# Reshaping an Antibody Interface on a Sigma Factor

The target is a sigma-70 family RNA polymerase sigma factor from *Cytobacillus oceanisediminis*; the sequence shown may be one domain of it.

Target sequence: MESFEQVAAQYEPMIHQIIRSLSIYKNQEEYFQIALIRLWEAWNLFDHTQGKFLTFAYTIVKQKLIDELRKTRMQKNSTCHPE

Starting antibody, VH and VL: VH: EVQLQESGPSLVKPSQTLSLTCSVTGDSITSNGWSWIRKFPGNKLEYMGYITFSGITYYHPSLKSRISITRDTSKNQYYLQLNSVTTEDTATYYCASMSGAVWGAGTTVTVSS VL: DIVLTQSPATLSVTPGDSVSLSCRASQSVNNILHWYQQKSHESPRLLIKYAKTLSSGIPSRFSGSGSGTDFTLSINSVETEDFGMYFCQQGNDLPYTFGGGTKLEIK

Co-folded model of the target and the binder:
């Protein structure tokens, strides 16, 4: 059985790629930890007999980081009134 | 096979601290994330929080001032502490793997004078 | 917090009937919606993960569908062991939340 540490090492390049693709320059360690949590949730629930975990994991990790970015943006924009 | 078992008091007085233990067998506590979930009378479930494989914790905002989740890797256990309990904390408490794939049997805690 | 609204609250059926249980989220949870069964005096059991995927050991008469805000659990030809509570749970946004449940009971 693979430990999470082994799984994390295998998919760490994918997480770094997603962070770069979303232009996340600040708080990278915080976003990395968020991604690891989502990856672990997926790893534990994914039916590994059903094919490609990489494709599944990429999608849900990227979506999570997009959602986190949106939350940060909404917090900063909540005091602005559009013209 | 991973198994979880809750242990602790079944009766706690108001204003005291509720302390529960989850014993994990069949897996190392550091190879997974672990949650506490409670079910109130009336079948309402609340996700209280978790501790990750790396020791990072999350707590439900309504509990954040009163809750603590910790672990002891040498005993392969993780813990719930809930301070300043009221009768509204009466519930069945479950430990579970963070994914929800494995649950303990649950332990019913009544908060009463 | 994301509110999950399950309907109906109670569903009375005869074994052999096919049923659908609804879960509606107050905002999108993408596909990170899970279904649990809880029988009397038991802990919850994971049935469906990520809206559509059967958990290990779950009979094929169970199926899930939906994405975003509207989700359905279907049971094709209910069996006597299927009676109990059914909960949906979203794992998309913290705090993770559960629906109020649907009770499946014998008519």
């Amino acid at each position: 059985m693979e430990s999470f540490e082994q799984v994390a090492a295998q998919y760490e390049p994918m997480i770094h790629q997603i962070i770069r693709s979303l232009s996340i320059y600040k708080n990278q360690e915080e976003y990395f930890q968020i991604a690891l949590i989502r990856l672990w949730e997926a790893w534990n629930l994914f039916d590994h007999t059903q094919g490609k975990f990489l494709t599944f994991a990429y999608t849900i990790v990227k979506q999570k980081l997009i959602d986190e970015l949106r939350k940060t943006r909404m917090q900063k924009n909540s005091t602005c009134h559009p013209e | 096979e991973v198994q979880l078992q809750e242990s602790g008091p079944s009766l706690v007085k108001p204003s005291q601290t509720l302390s529960l233990t989850c014993s994990v067998t069949g897996d190392s506590i550091t190879s997974n994330g672990w949650s506490w979930i409670r079910k109130f009378p009336g079948n309402k479930l609340e996700y209280m929080g978790y501790i990750t494989f790396s020791g990072i914790t999350y707590y439900h905002p309504s509990l954040k001032s009163r809750i603590s989740i910790t672990r002891d890797t040498s005993k392969n256990q993780y813990y719930l502490q809930l301070n300043s309990v009221t009768t509204e904390d009466t519930a069945t408490y479950y430990c579970a793997s963070m994914s929800g794939a494995v649950w303990g049997a649950g332990t019913t805690v009544t908060v009463s004078s | 917090d994301i509110v999950l609204t399950q309907s109906p609250a109670t569903l009375s059926v005869t074994p052999g009937d096919s049923v659908s249980l609804s879960c509606r989220a107050s905002q999108s949870v993408n596909n990170i919606l899970h279904w649990y069964q809880q029988k009397s005096h038991e802990s919850p059991r994971l049935l469906i993960k990520y809206a559509k995927t059967l958990s290990s050991g779950i009979p094929s008469r169970f199926s899930g569908s939906g994405s975003g805000t509207d989700f359905t659990l279907s049971i094709n030809s209910v069996e006597t062991e299927d009676f109990g509570m059914y909960f949906c749970q979203q794992g998309n946004d913290l705090p993770y939340t559960f629906g109020g449940g649907t009770k499946l009971e014998i008519k």

Both the structures and the binding outcomes described here were computed from modelled interfaces, not measured. Residues are numbered sequentially along each chain.

## The light-chain face

The first mutant, VL H34V/K49G, was predicted to weaken binding to the target severely, so the starting design remained the working design. There, VL His34 in CDR-L1 only grazed target Leu45. VL Lys49, a framework residue, did more: its side chain packed against Leu45 and hydrogen-bonded to that residue's backbone. The mutant could not be placed reliably on the target, so its new contacts are unknown. Glycine has no side chain with which to replace lysine's interactions, which probably contributed, but the two mutations were not separated.

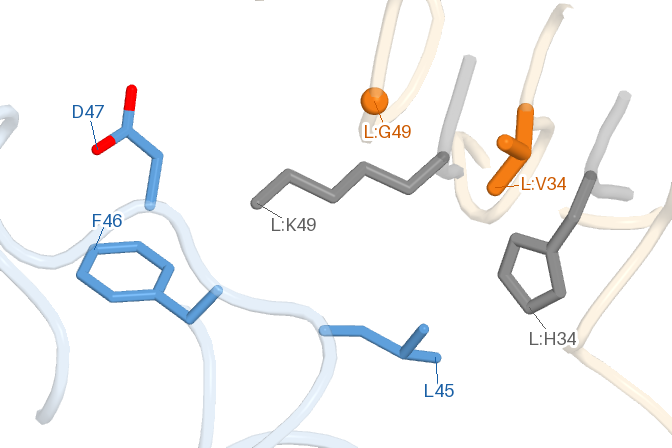
Close-up of VL H34V/K49G near target Leu45, Phe46 and Asp47, with the old side chains in gray, the new ones in orange and the target's residues in blue. The close-ups each come from a single predicted structure, whose polar contacts are dashed; a bond that most other predictions lack is treated as absent in the text.

The target bound by the next mutant, VL Y50R/D93Q/Y96F, was predicted to associate far less readily than the working design, which was kept. VL Tyr50, in CDR-L2, had packed against target Leu45, Phe56 and Ile60, and its side chain had hydrogen-bonded to the backbone of Ala42. In CDR-L3, VL Asp93 had formed a salt bridge with target Lys71 while lying close to the like-charged Asp67, and VL Tyr96 had hydrogen-bonded to Glu41. No dependable position was modelled for the mutant. Arginine would have brought charge to a largely nonpolar cluster, a plausible part of the loss, though the three mutations were tested only together.

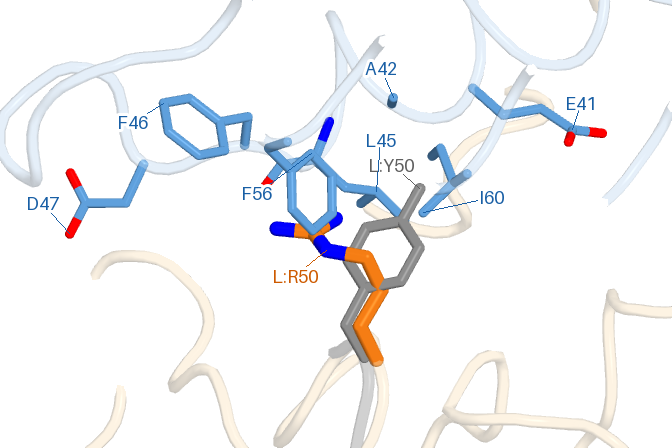
Close-up of VL Y50R, laid onto the earlier design's pose, with target Glu41, Ala42, Leu45, Phe46, Asp47, Phe56 and Ile60.

## The CDR-H3 loop

For the mutant VH A101L, affinity was predicted to be increased relative to the working design, and the mutation was carried forward. VH Ala101 had made only slight contact with target Leu45. The new leucine is larger and more nonpolar, yet it showed no steady contact with the target in this model. The contacts therefore do not explain the gain.

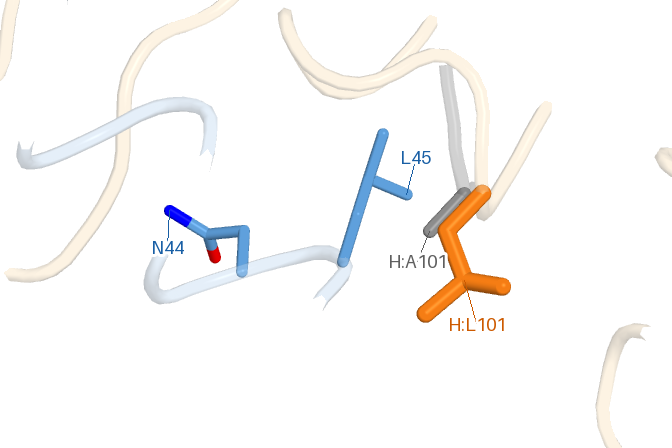
Close-up of VH A101L with target Asn44 and Leu45.

With the antibody in complex with the target, VH M98K was predicted to be an affinity-reducing change, and it was not adopted. VH Met98 had packed against target Trp40 and Glu41. Lysine kept the packing on Trp40 and formed a salt bridge with Glu41. Elsewhere, VH Leu101 now packed against Leu45, but VH Thr52 lost its packing on Ile37. The new salt bridge evidently did not compensate in the prediction; a charged side chain may suit the surroundings of Trp40 less well than neutral methionine.

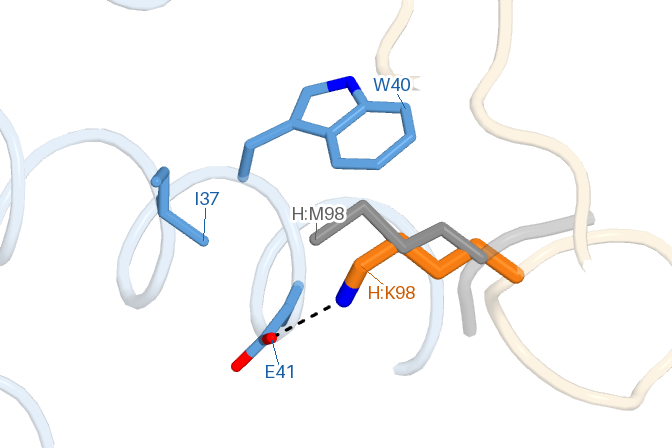
Close-up of VH M98K with target Ile37, Trp40 and Glu41.

## Around Leu45, with CDR-H2 alongside

The mutant VH S99V/VL N30Y/VL Y50V gave a predicted gain in affinity and became the working design. VH Ser99 had packed against target Leu45; valine touched Glu41 as well. VL Asn30 had packed against Gln63, and tyrosine kept that contact while adding both packing and a hydrogen bond to Asp67. VL Val50 retained Leu45 and Phe56 but lost Ile60. Around these sites, VL His34 gained packing on Leu45, VL Ile32 lost its contact with Arg38, and VL Asp93 no longer lay close to Asp67. The larger side chains at VH 99 and VL 30 may have outweighed the smaller one at VL 50, but no mutation can be credited individually.

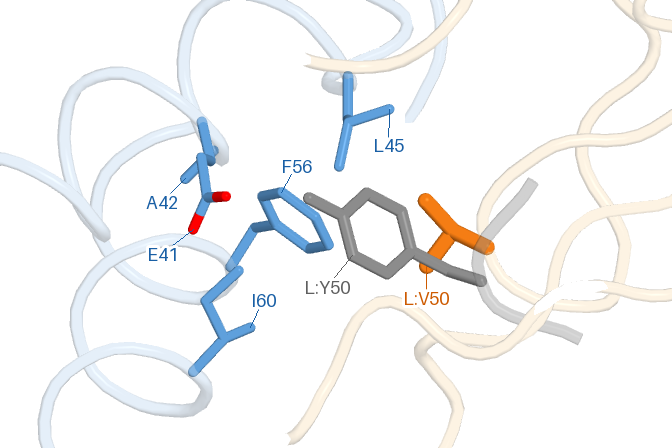
Close-up of VL Y50V with target Glu41, Ala42, Leu45, Phe56 and Ile60.

The prediction placed VH I56R about level with the working design, which was left as it was. VH Ile56, in CDR-H2, had scarcely met target Gln33, whereas arginine packed against it. This extra contact with a polar, uncharged residue seems to have been worth little.

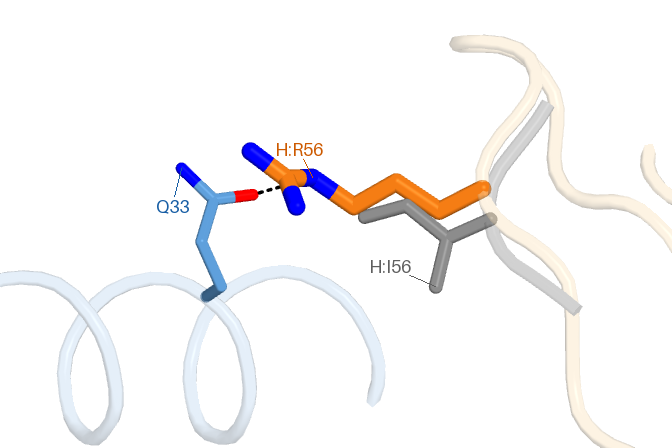
Close-up of VH I56R with target Gln33.

The mutant VL V50Y/T53S was predicted to strengthen binding to the target, and both mutations were carried forward. The first restored the tyrosine of the starting design. VL Val50 had packed against target Leu45 and Phe56; Tyr50 covered both and regained Ile60. VL Thr53 had packed against Asp47, a contact that serine did not keep. VH Leu101 gained packing on Leu45, while VL His34 lost it. Tyrosine's larger aromatic side chain plausibly suited this nonpolar cluster better than valine, although the contribution of T53S was not isolated.

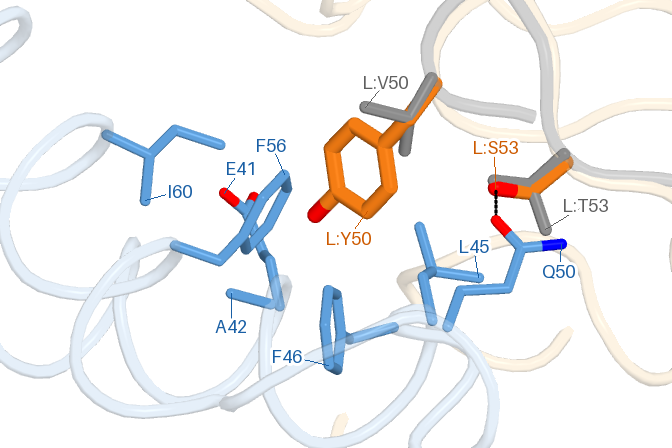
Close-up of VL V50Y/T53S with target Glu41, Ala42, Leu45, Phe46, Gln50, Phe56 and Ile60.

The target bound by the VH I56T mutant was predicted to associate about as readily as the working design, so nothing was changed. VH Ile56 had only brushed target Gln33, and threonine made no steady contact with the target. With so little interaction there to begin with, its loss probably mattered little.

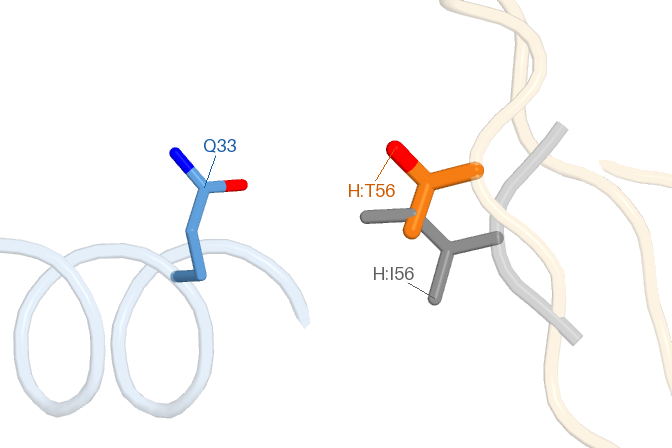
Close-up of VH I56T with target Gln33.

## CDR-L1 and CDR-L3, and the heavy chain's first two loops

For the mutant VL Y30N/I32F/G91S, affinity was predicted to be greatly decreased relative to the working design, which was retained. VL Tyr30 had packed against target Gln63 and Asp67 and hydrogen-bonded to Asp67. VL Ile32 had packed against Ile60, and the backbone of VL Gly91 had hydrogen-bonded to Arg38. The mutant had no trustworthy modelled position. Returning residue 30 to the smaller asparagine may have sacrificed packing, but this combination could not show which mutation mattered most.

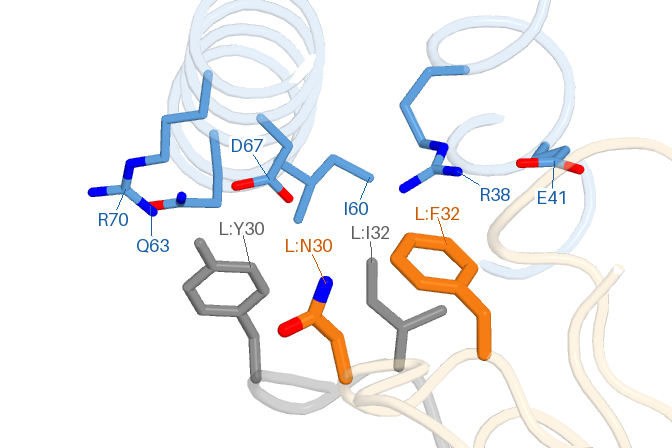
Close-up of VL Y30N/I32F with target Arg38, Glu41, Ile60, Gln63, Asp67 and Arg70.

With the antibody in complex with the target, VH T52I/VL D93S was predicted to be a nearly affinity-neutral change, and it was not carried forward. VH Thr52 had packed against target Ile37; isoleucine reached Phe4 too. VL Asp93 had formed salt bridges with Lys64 and Lys71 while close to the like-charged Glu68, whereas serine barely met Lys64. VH Ser31 gained packing on Ser3 and a backbone-to-backbone hydrogen bond with Phe4, and VH Asn32 gained a hydrogen bond to Trp40, but VH Phe53 lost its packing on Trp40. Added nonpolar contact from isoleucine may have offset the lost charge pairing.

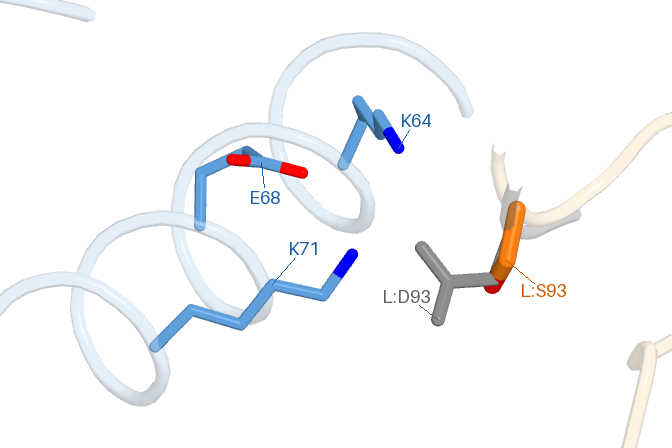
Close-up of VL D93S with target Lys64, Glu68 and Lys71.

The mutant VH G33I/VH I56T/VL K52S gave predicted affinity near parity, and the working design stood. VH Gly33, in CDR-H1, had only skimmed target Trp40; isoleucine packed against both Ile37 and Trp40. VH Thr56 lost the faint contact with Gln33, and VL residue 52 had no steady target contact as either lysine or serine. VH Asn32 gained a hydrogen bond to Trp40, VH Tyr50 packed on Ile37, and VH Phe53 packed on Leu36. Against this, VH Val99 lost its packing on Glu41 and Leu45, which may have cancelled the benefit of the new nonpolar contacts.

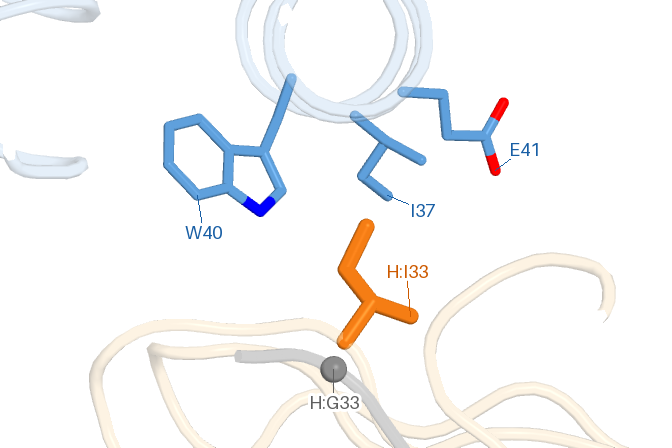
Close-up of VH G33I with target Ile37, Trp40 and Glu41.

The prediction placed VL G91S far below the working design, which was retained. The backbone of VL Gly91 had hydrogen-bonded to target Arg38. In the mutant that bond was gone, and serine made only faint contact with Arg38 and Glu41. VH Asn32 gained a hydrogen bond to Asn44, VL His34 packed on Leu45, and VL Tyr96 packed on Glu41. However, VH Leu101 lost Leu45, while VL Ile32 and VL Tyr50 both lost Ile60. This was a single mutation, so the predicted loss belongs to it; even serine's small side chain may be too large here.

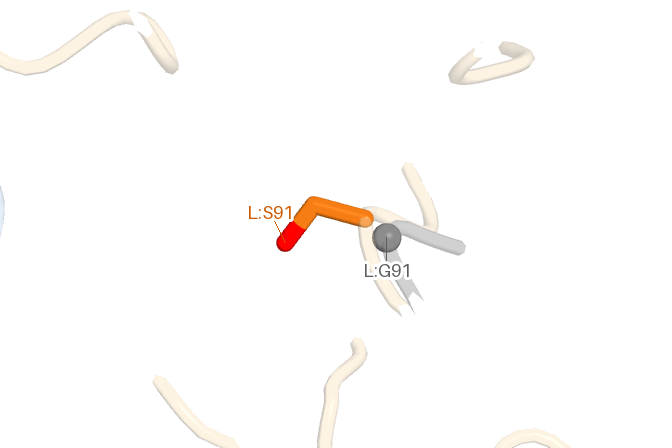
Close-up of VL G91S, where no target residue is close enough to be drawn.

The mutant VH G33I/T52S was predicted to leave binding to the target essentially unchanged, and it was not adopted. VH Ile33 again packed against target Ile37 and Trp40, while Ser52 only lightly touched Ile37, where threonine had packed. VH Asn32 again hydrogen-bonded to Trp40, Tyr50 packed on Ile37 and Phe53 on Leu36, while Val99 lost Glu41 and Leu45. The larger residue at VH 33 may have made up for the smaller one at VH 52.

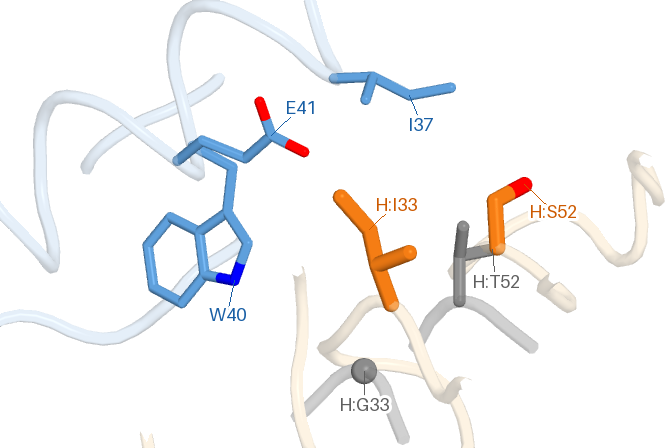
Close-up of VH G33I/T52S with target Ile37, Trp40 and Glu41.

## Aromatic and nonpolar contacts from both chains

The target bound by the mutant VH F53E/VL G91P/VL D93Y was predicted to associate far less readily than the working design, which stayed in place. VH Phe53 had packed against target Phe4 and Trp40. The backbone of VL Gly91 had hydrogen-bonded to Arg38, and VL Asp93 had formed salt bridges with Lys64 and Lys71 while near Glu68. No reliable arrangement was modelled for the mutant. Glutamate would have put a charge where an aromatic ring had met two others, a likely handicap, but replacing VL Gly91 had already proved costly, so the blame cannot be divided.

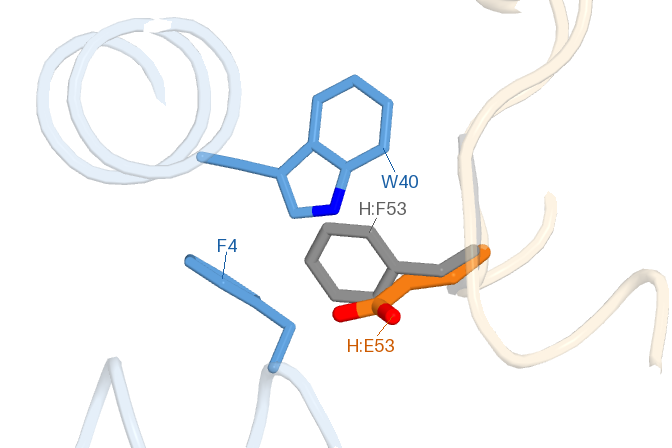
Close-up of VH F53E, laid onto the earlier design's pose, with target Phe4 and Trp40.

For the mutant VH V99N/VL Y50E, affinity was predicted to be greatly decreased relative to the working design, which was kept. VH Val99 had packed against target Glu41 and Leu45, and VL Tyr50 against Leu45, Phe56 and Ile60. The mutant's position could not be modelled with confidence. Polar asparagine and charged glutamate probably suit this largely nonpolar area poorly, though their effects were not separated.

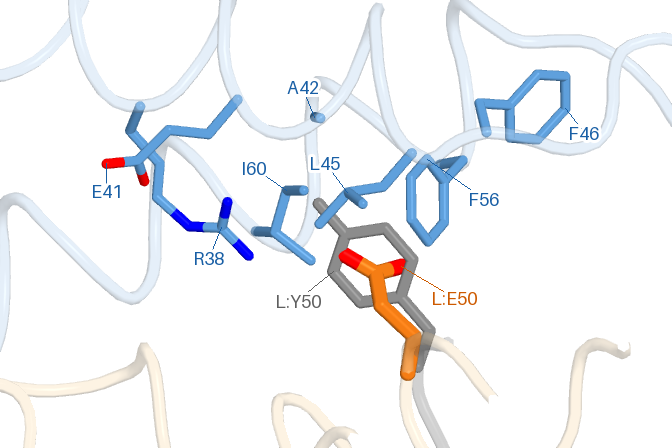
Close-up of VL Y50E with target Arg38, Glu41, Ala42, Leu45, Phe46, Phe56 and Ile60.

## The final design

The best design overall was the one established by VL V50Y/T53S. Relative to the start it carried VH S99V/A101L and VL N30Y/T53S, with VL Tyr50 restored, and it was predicted to bind far better.

Final antibody, VH and VL: VH: EVQLQESGPSLVKPSQTLSLTCSVTGDSITSNGWSWIRKFPGNKLEYMGYITFSGITYYHPSLKSRISITRDTSKNQYYLQLNSVTTEDTATYYCASMVGLVWGAGTTVTVSS VL: DIVLTQSPATLSVTPGDSVSLSCRASQSVYNILHWYQQKSHESPRLLIKYAKSLSSGIPSRFSGSGSGTDFTLSINSVETEDFGMYFCQQGNDLPYTFGGGTKLEIK

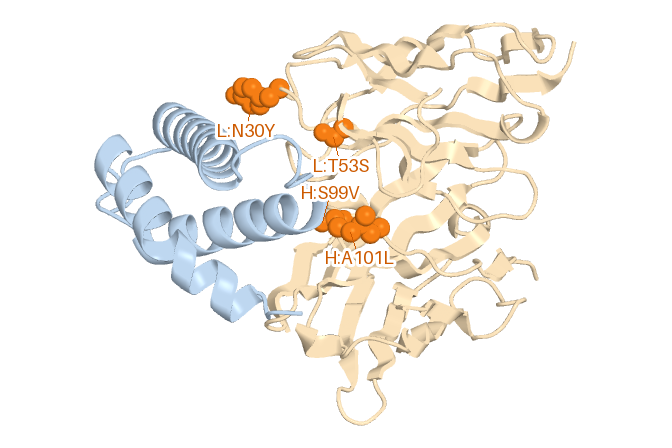
The whole final complex, with the target in pale blue, the binder in pale orange and the side chains that differ from the start as orange spheres.

## What this target wants from a binder

The predictions favor a nonpolar centre around target Leu45, Phe56 and Ile60. Tyrosine at VL 50 suited it best; valine was workable, while arginine and glutamate appeared only in combinations that lost heavily. Valine at VH 99 and leucine at VH 101 also belong to the favored design. The leucine helped on its own, whereas the valine was tested only alongside other mutations.

Near target Trp40, the predictions favor methionine over lysine at VH 98, even though lysine gained a salt bridge. Phenylalanine at VH 53 contacts both Phe4 and Trp40 and is best kept, although its replacement by glutamate was never tested alone.

The clearest warning concerns VL 91: keep glycine. Serine alone was predicted to be very costly, and both combinations that replaced this glycine also fared badly. Tyrosine at VL 30, reaching Gln63 and Asp67, and lysine at VL 49, holding Leu45, are sensible choices with less certain individual value. Aspartate at VL 93 can pair with target lysines, but serine was tolerated when VH T52I accompanied it, so that pairing may not be essential.

VH 33, 52 and 56 look permissive: the changes tried there, outside the heavily losing combinations, left predicted affinity about the same. Above all, the predictions advise against placing charge in the nonpolar centre, and against assuming that an added contact will improve binding.